The starting design was a 63-residue minibinder modelled against RraB, a ribonuclease E inhibitor from Chitinophaga. All structures here were computed, so every effect on binding is a prediction, not a measurement.

Target: MTEKEVLIKKVVNEQLENIDGIISILGKKGKTEGSELLLLFYFFSSEENKLKVLENRLLNLGFTEEDLYEDEGDFSLDIEYETRFSKKSIVDIITTVSTLCVELDVEFDGWEAEV

Starting design: NEVIASPGGIIIDGRLYVDPGPHMLERLIRAFEDRPEALLEPELRQAYEVLREMLEEVLAARQ

Here is the predicted structure of the unmutated complex.
Amino acid sequence: MTEKEVLIKKVVNEQLENIDGIISILGKKGKTEGSELLLLFYFFSSEENKLKVLENRLLNLGFTEEDLYEDEGDFSLDIEYETRFSKKSIVDIITTVSTLCVELDVEFDGWEAEV
Amino acid sequence: NEVIASPGGIIIDGRLYVDPGPHMLERLIRAFEDRPEALLEPELRQAYEVLREMLEEVLAARQ
Repeated sequence: MTEKEVLIKKVVNEQLENIDGIISILGKKGKTEGSELLLLFYFFSSEENKLKVLENRLLNLGFTEEDLYEDEGDFSLDIEYETRFSKKSIVDIITTVSTLCVELDVEFDGWEAEV
Repeated sequence: NEVIASPGGIIIDGRLYVDPGPHMLERLIRAFEDRPEALLEPELRQAYEVLREMLEEVLAARQ
């Protein structure tokens, strides 16, 4: 197992640490299996080119409504993903996003769900 | 004006923010500071204070 593969597993586990609690909150707010769920993801880097590569990868995976911008010499990418509510779908997308961030050396600055 | 905080997440006005990093937290905090009349409502004031605490914790962990 390479150092990068070890880091990916660590980052994914950290990002999913609270996932059962998050799923419970979404359920309490009215989401049921198959409900439409809009997710918004936030990324940060001092290097614009890393975010451009990430943006292209995410667009090819069906993400939408991308916004890549500069703030005080650093760069941010905000992007949306629409899915159907399920634990599997959320875990799969968080795993995918976290893996890409490690591969591209981009900071994953959190995510949000509309409730 | 519903506010719920739990490990890893916080709900503010119909959006659940998960594992917010420093840049997301700074943006949320700034949004409150740009509209200080929202801070007259106790629940929104509490959300603002929780966000500031979360930012302090995130920044301390990154030193």

The binder's third strand paired, backbone to backbone, with the target strand carrying Trp111 and Ala113. Binder Ile11, Leu16 and Val18 leaned against a neighbouring target helix, while the binder's first helix met target Tyr42, Phe44 and Asp109. This design was the first baseline.

## Round 1: positions 16 and 27

Leucine 16 was changed to isoleucine and arginine 27 to phenylalanine. Leu16 had touched target Ile22, Ile25 and Leu26; Arg27 had engaged target Tyr42, Tyr69 and Asp78. Predicted affinity fell sharply, and no reliable pose emerged. Branching near the backbone at 16 or losing the Asp78 salt bridge could have been responsible.

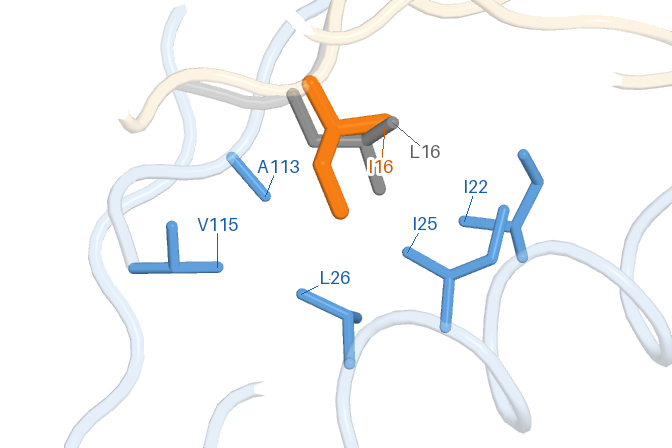
Leucine 16 (gray) to isoleucine (orange), with target residues including Ile22, Ile25 and Leu26 (blue). These views use one predicted model apiece and draw its polar contacts as dashes; the text goes by what most predictions agree on, which may be fewer bonds.

## Round 2: positions 22 and 23

Proline 22, which grazed target Glu107 and Asp109, went to isoleucine, and histidine 23, against target Phe44 and Asp109, to lysine. Predicted affinity rose, and both joined the baseline. Lys23 kept the Phe44 contact and formed a salt bridge with target Asp74. Binder Ile22 hydrogen-bonded to Asp109, probably through the backbone NH that proline lacks. Either could have helped.

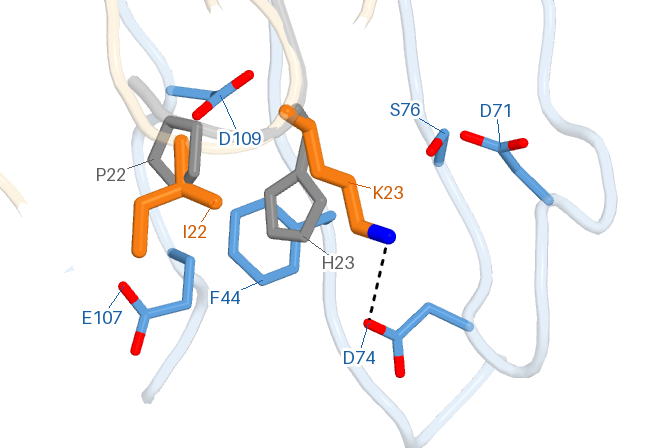
Proline 22 to isoleucine and histidine 23 to lysine, with target Phe44, Asp74 and Asp109.

## Round 3: positions 14, 15 and 16

This round changed glycine 14 to arginine, arginine 15 to lysine and leucine 16 to histidine. The originals had met, respectively, the target's Val115 backbone, Glu112 and Glu114, and Ile25 and Leu26. Predicted affinity fell steeply, leaving the binder's placement uncertain. The loop may have needed glycine's flexibility, or polar histidine may have suited the greasy patch poorly.

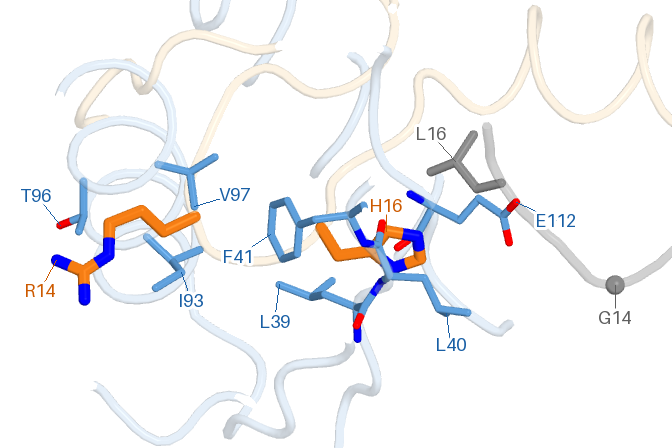
Glycine 14 to arginine and leucine 16 to histidine, overlaid on the earlier pose, with target Leu40, Phe41 and Glu112.

## Round 4: position 19

Aspartate 19, only brushing target Gln15, Asn18, Asp109 and Gly110, was changed to asparagine. Predicted affinity rose, and the substitution was kept. Asn19 rested against target Gln15 and hydrogen-bonded to its backbone and side chain, likely because an amide can donate hydrogen bonds where a carboxylate cannot.

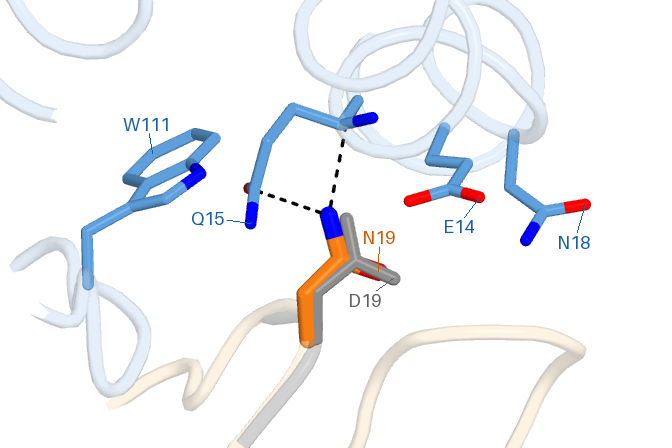
Aspartate 19 to asparagine, with target Gln15 and Asn18.

## Round 5: positions 24 and 36

Methionine 24, nestled against target Tyr42, Gly110 and Trp111, went to valine, and proline 36, outside the interface, to isoleucine. Predicted affinity fell. The shorter Val24 touched Tyr42 and Asp109 but missed Gly110 and Trp111, although its effect could not be separated from the proline's.

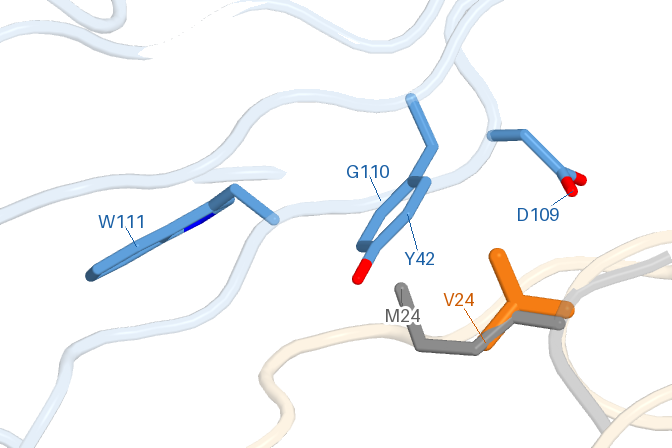
Methionine 24 to valine, with target Tyr42 and Trp111.

## Round 6: position 19

Asparagine 19, hydrogen-bonded to target Gln15, was changed to threonine. A fall in predicted affinity followed. Thr19 still touched Gln15 but made neither hydrogen bond, suggesting that the amide's reach and geometry mattered.

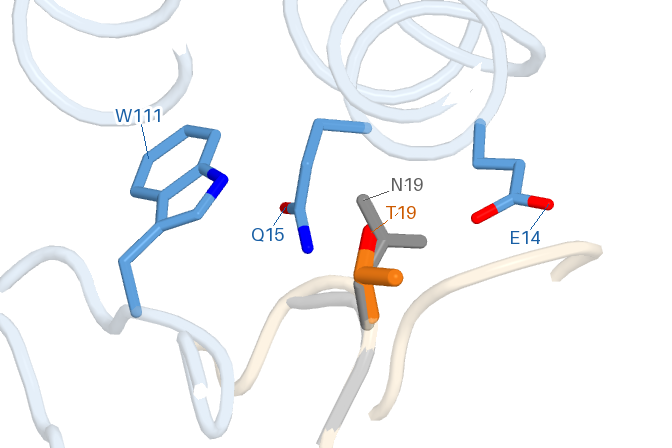
Asparagine 19 to threonine, with target Gln15.

## Round 7: positions 11, 39 and 62

Isoleucine 11 went to leucine, leucine 39 to valine and arginine 62 to leucine. Ile11 had touched target Ile25 and Lys29, Leu39 had no lasting contact, and Arg62 had paired with target Glu107. Predicted affinity rose, so all three were carried forward. Leu11 kept the same partners, the Glu107 bridge vanished, and binder Ile4 reached target Ile25. Better packing there was plausible, but no substitution was tested alone.

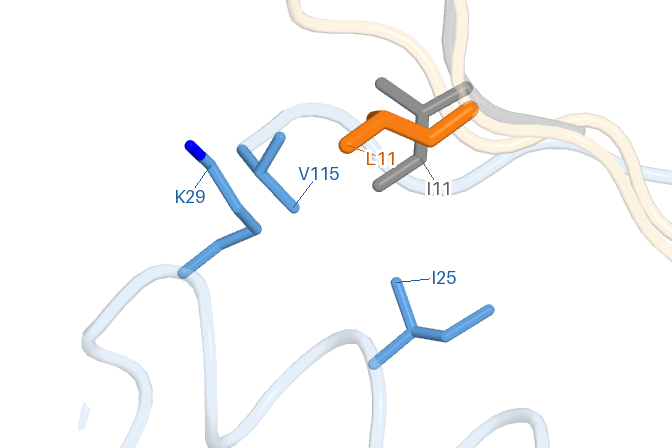
Isoleucine 11 to leucine, with target Ile25 and Lys29.

## Round 8: positions 4, 24 and 54

The substitutions were isoleucine 4 to tryptophan, methionine 24 to valine and methionine 54 to aspartate. Ile4 had touched target Ile25, and Met24 target Tyr42, Gly110 and Trp111; Met54 had no steady partner. Predicted affinity fell far. Trp4 held Ile25 while binder Leu11 lost it, and Val24 again missed Gly110 and Trp111. Aspartate may also have destabilised the binder's third helix.

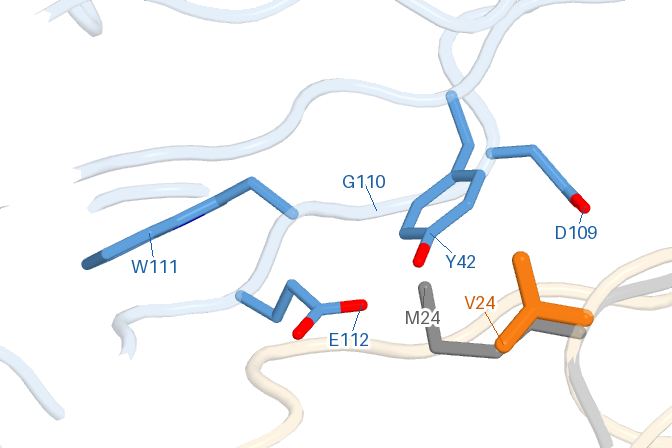
Methionine 24 to valine, with target Tyr42, Gly110 and Trp111.

## Round 9: positions 11, 21 and 23

Leucine 11 went to phenylalanine, glycine 21 to alanine and lysine 23 to glutamate. Their respective target partners had been Ile25 and Lys29, the Asp109 backbone, and Phe44 and Asp74. Predicted affinity fell sharply, without a trustworthy pose. Glutamate was probably repelled by the target's aspartates, though added bulk at 11 or 21 could have contributed.

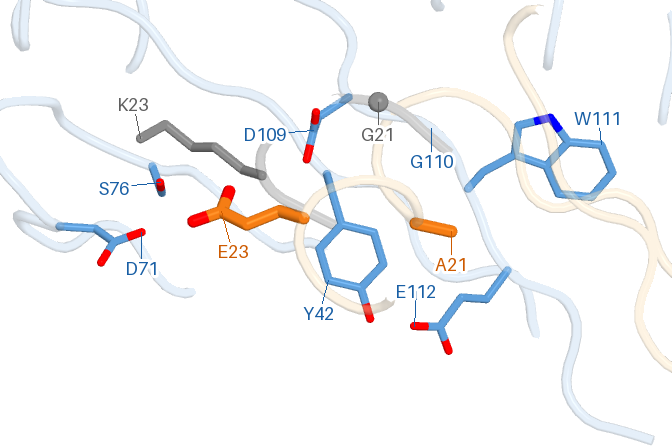
Glycine 21 to alanine and lysine 23 to glutamate, overlaid on the earlier pose, with target Asp71 and Asp109.

## Round 10: positions 11, 16 and 22

This round changed leucine 11 to phenylalanine, leucine 16 to lysine and isoleucine 22 to serine. Both leucines had touched target Ile25, and the isoleucine's backbone had bonded to target Asp109. The fall in predicted affinity was large, and the binder could not be placed confidently. A charge facing the hydrophobic patch was one likely cause.

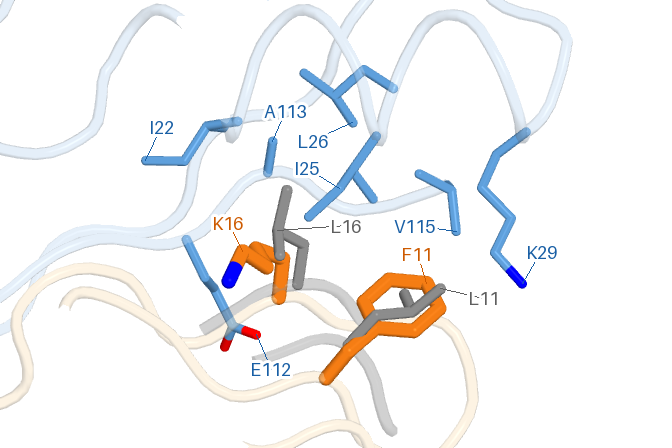
Leucine 11 to phenylalanine and leucine 16 to lysine, with target Ile25, Leu26 and Lys29.

## Round 11: positions 18, 20 and 23

Valine 18 went to glutamate, proline 20 to glycine and lysine 23 to tyrosine. Val18 had lain against target Ile22 and Trp111, Pro20 had skimmed target Asp109 and Gly110, and Lys23 had paired with target Asp74. Predicted affinity fell steeply, with no dependable pose. Burying a carboxylate, loosening the loop and removing a salt bridge could each have hurt.

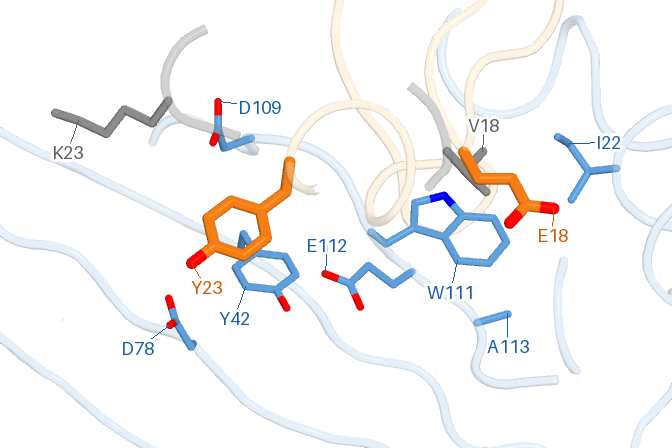
Valine 18 to glutamate and lysine 23 to tyrosine, overlaid on the earlier pose, with target Ile22, Tyr42 and Trp111.

## Round 12: position 35

Arginine 35, in a loop without lasting target contact, was changed to serine. Predicted affinity held about level, and the baseline stayed. Serine made no steady contact either.

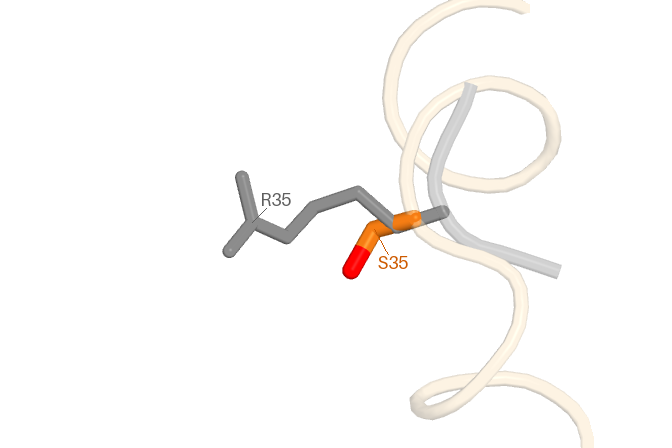
Arginine 35 to serine, with no target residue nearby.

## Round 13: position 36

Proline 36, off the interface, went to isoleucine, this time alone. Predicted affinity fell. Ile36 found no partner, yet binder Ile4 and Leu11 lost target Ile25, hinting at an indirect effect on the fold. This substitution might therefore explain some or all of round 5's loss.

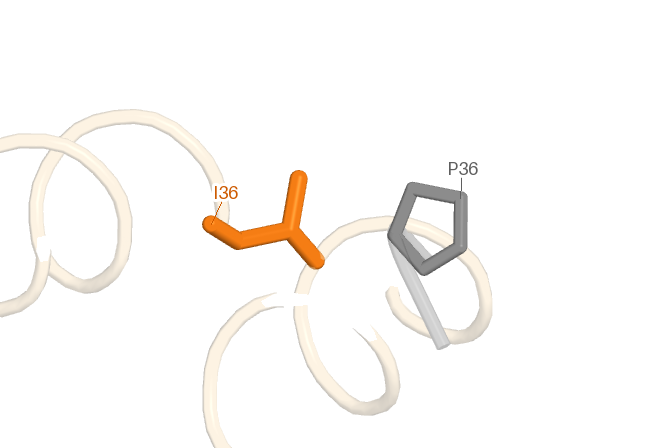
Proline 36 to isoleucine, with no target residue nearby.

## Round 14: positions 7, 11 and 23

Proline 7 went to phenylalanine, leucine 11 to valine and lysine 23 to leucine. Pro7 had grazed target Asn18, Leu11 had touched target Ile25 and Lys29, and Lys23 target Phe44 and Asp74. Predicted affinity fell heavily. Phe7 gained target Asn18 and Gly21, but Val11 lost Ile25 and Leu23 lost the Asp74 bridge, losses that apparently weighed more.

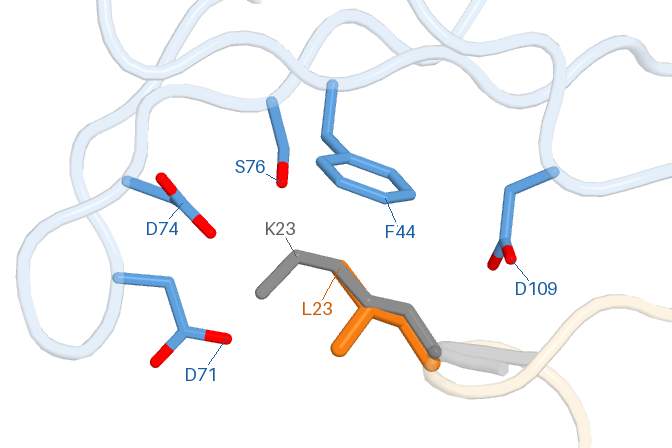
Lysine 23 to leucine, with target Phe44 and Asp74.

## Round 15: position 26

Glutamate 26, which had no steady target partner, was changed to arginine. Predicted affinity barely moved, and the substitution was not kept. Arg26 also stayed clear of the target, and new bonds from binder Lys23 to target Asp71 and Ser76 brought no evident benefit.

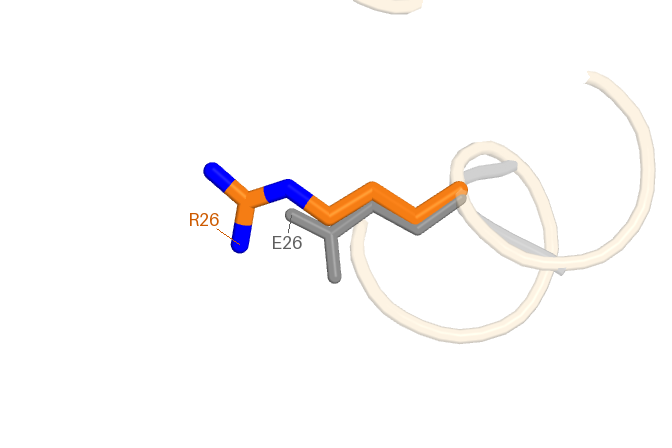
Glutamate 26 to arginine, with no target residue nearby.

## Round 16: positions 16, 18 and 22

The substitutions were leucine 16 to lysine, valine 18 to phenylalanine and isoleucine 22 to valine. The first two had touched the target helix and bonded to target Ala113 and Trp111; the third had bonded to target Asp109. Predicted affinity fell sharply. Val22 kept its bond, but Lys16 and Phe18 lost theirs and met target Glu112 instead of the helix. Charge and bulk had probably displaced the strand.

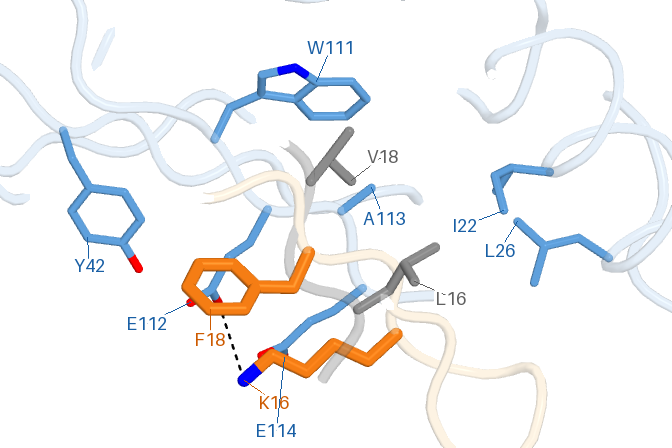
Leucine 16 to lysine and valine 18 to phenylalanine, with target Trp111, Glu112 and Glu114.

## Round 17: positions 2, 15 and 19

Glutamate 2 went to alanine, arginine 15 to glutamate and asparagine 19 to histidine. Glu2 had paired with target Lys29, Arg15 with target Glu112 and Glu114, and Asn19 with target Gln15. Predicted affinity fell far, and no convincing pose remained. Reversing the charge beside two glutamates was a likely contributor.

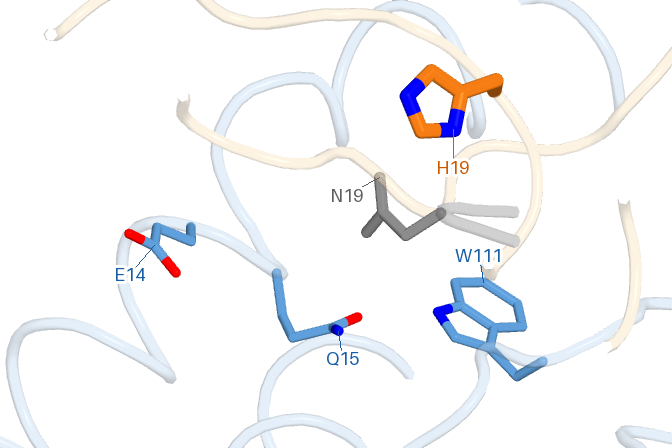
Asparagine 19 to histidine, overlaid on the earlier pose, with target Glu14, Gln15 and Trp111.

## The resulting design

The best design came from round 7, with predicted affinity far above the start. It carried Leu11, Asn19, Ile22, Lys23, Val39 and Leu62.

Final design: NEVIASPGGILIDGRLYVNPGIKMLERLIRAFEDRPEAVLEPELRQAYEVLREMLEEVLAALQ

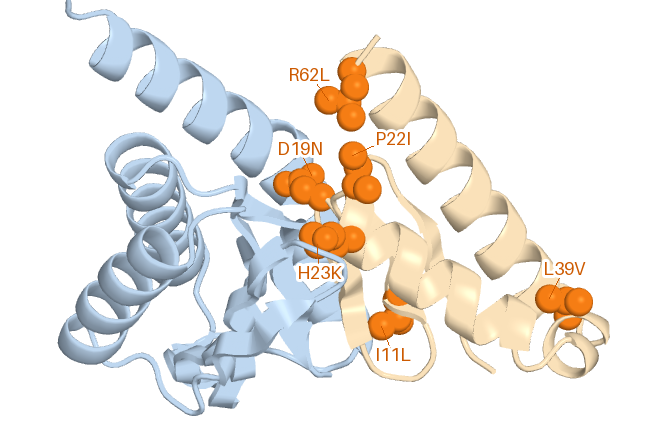
The final complex, with the target pale blue, the binder pale orange and substituted side chains as orange spheres.

The predictions favored a binder whose backbone at 14, 16, 18 and 21 paired with the target between Asp109 and Val115, with aliphatic side chains at 4, 11, 16 and 18 covering the helix around target Ile25. They also favored an amide at 19 for target Gln15, positive charges at 15 and 23 for target Glu112, Glu114 and Asp74, a free backbone NH at 22, and methionine at 24 reaching target Trp111.

They disfavored charge at 16 or 18, acids at 15 or 23, and isoleucine in place of binder Pro36. Only the preferences at 19 and 36 rested on single substitutions; the rest were inferred from contacts and combined changes.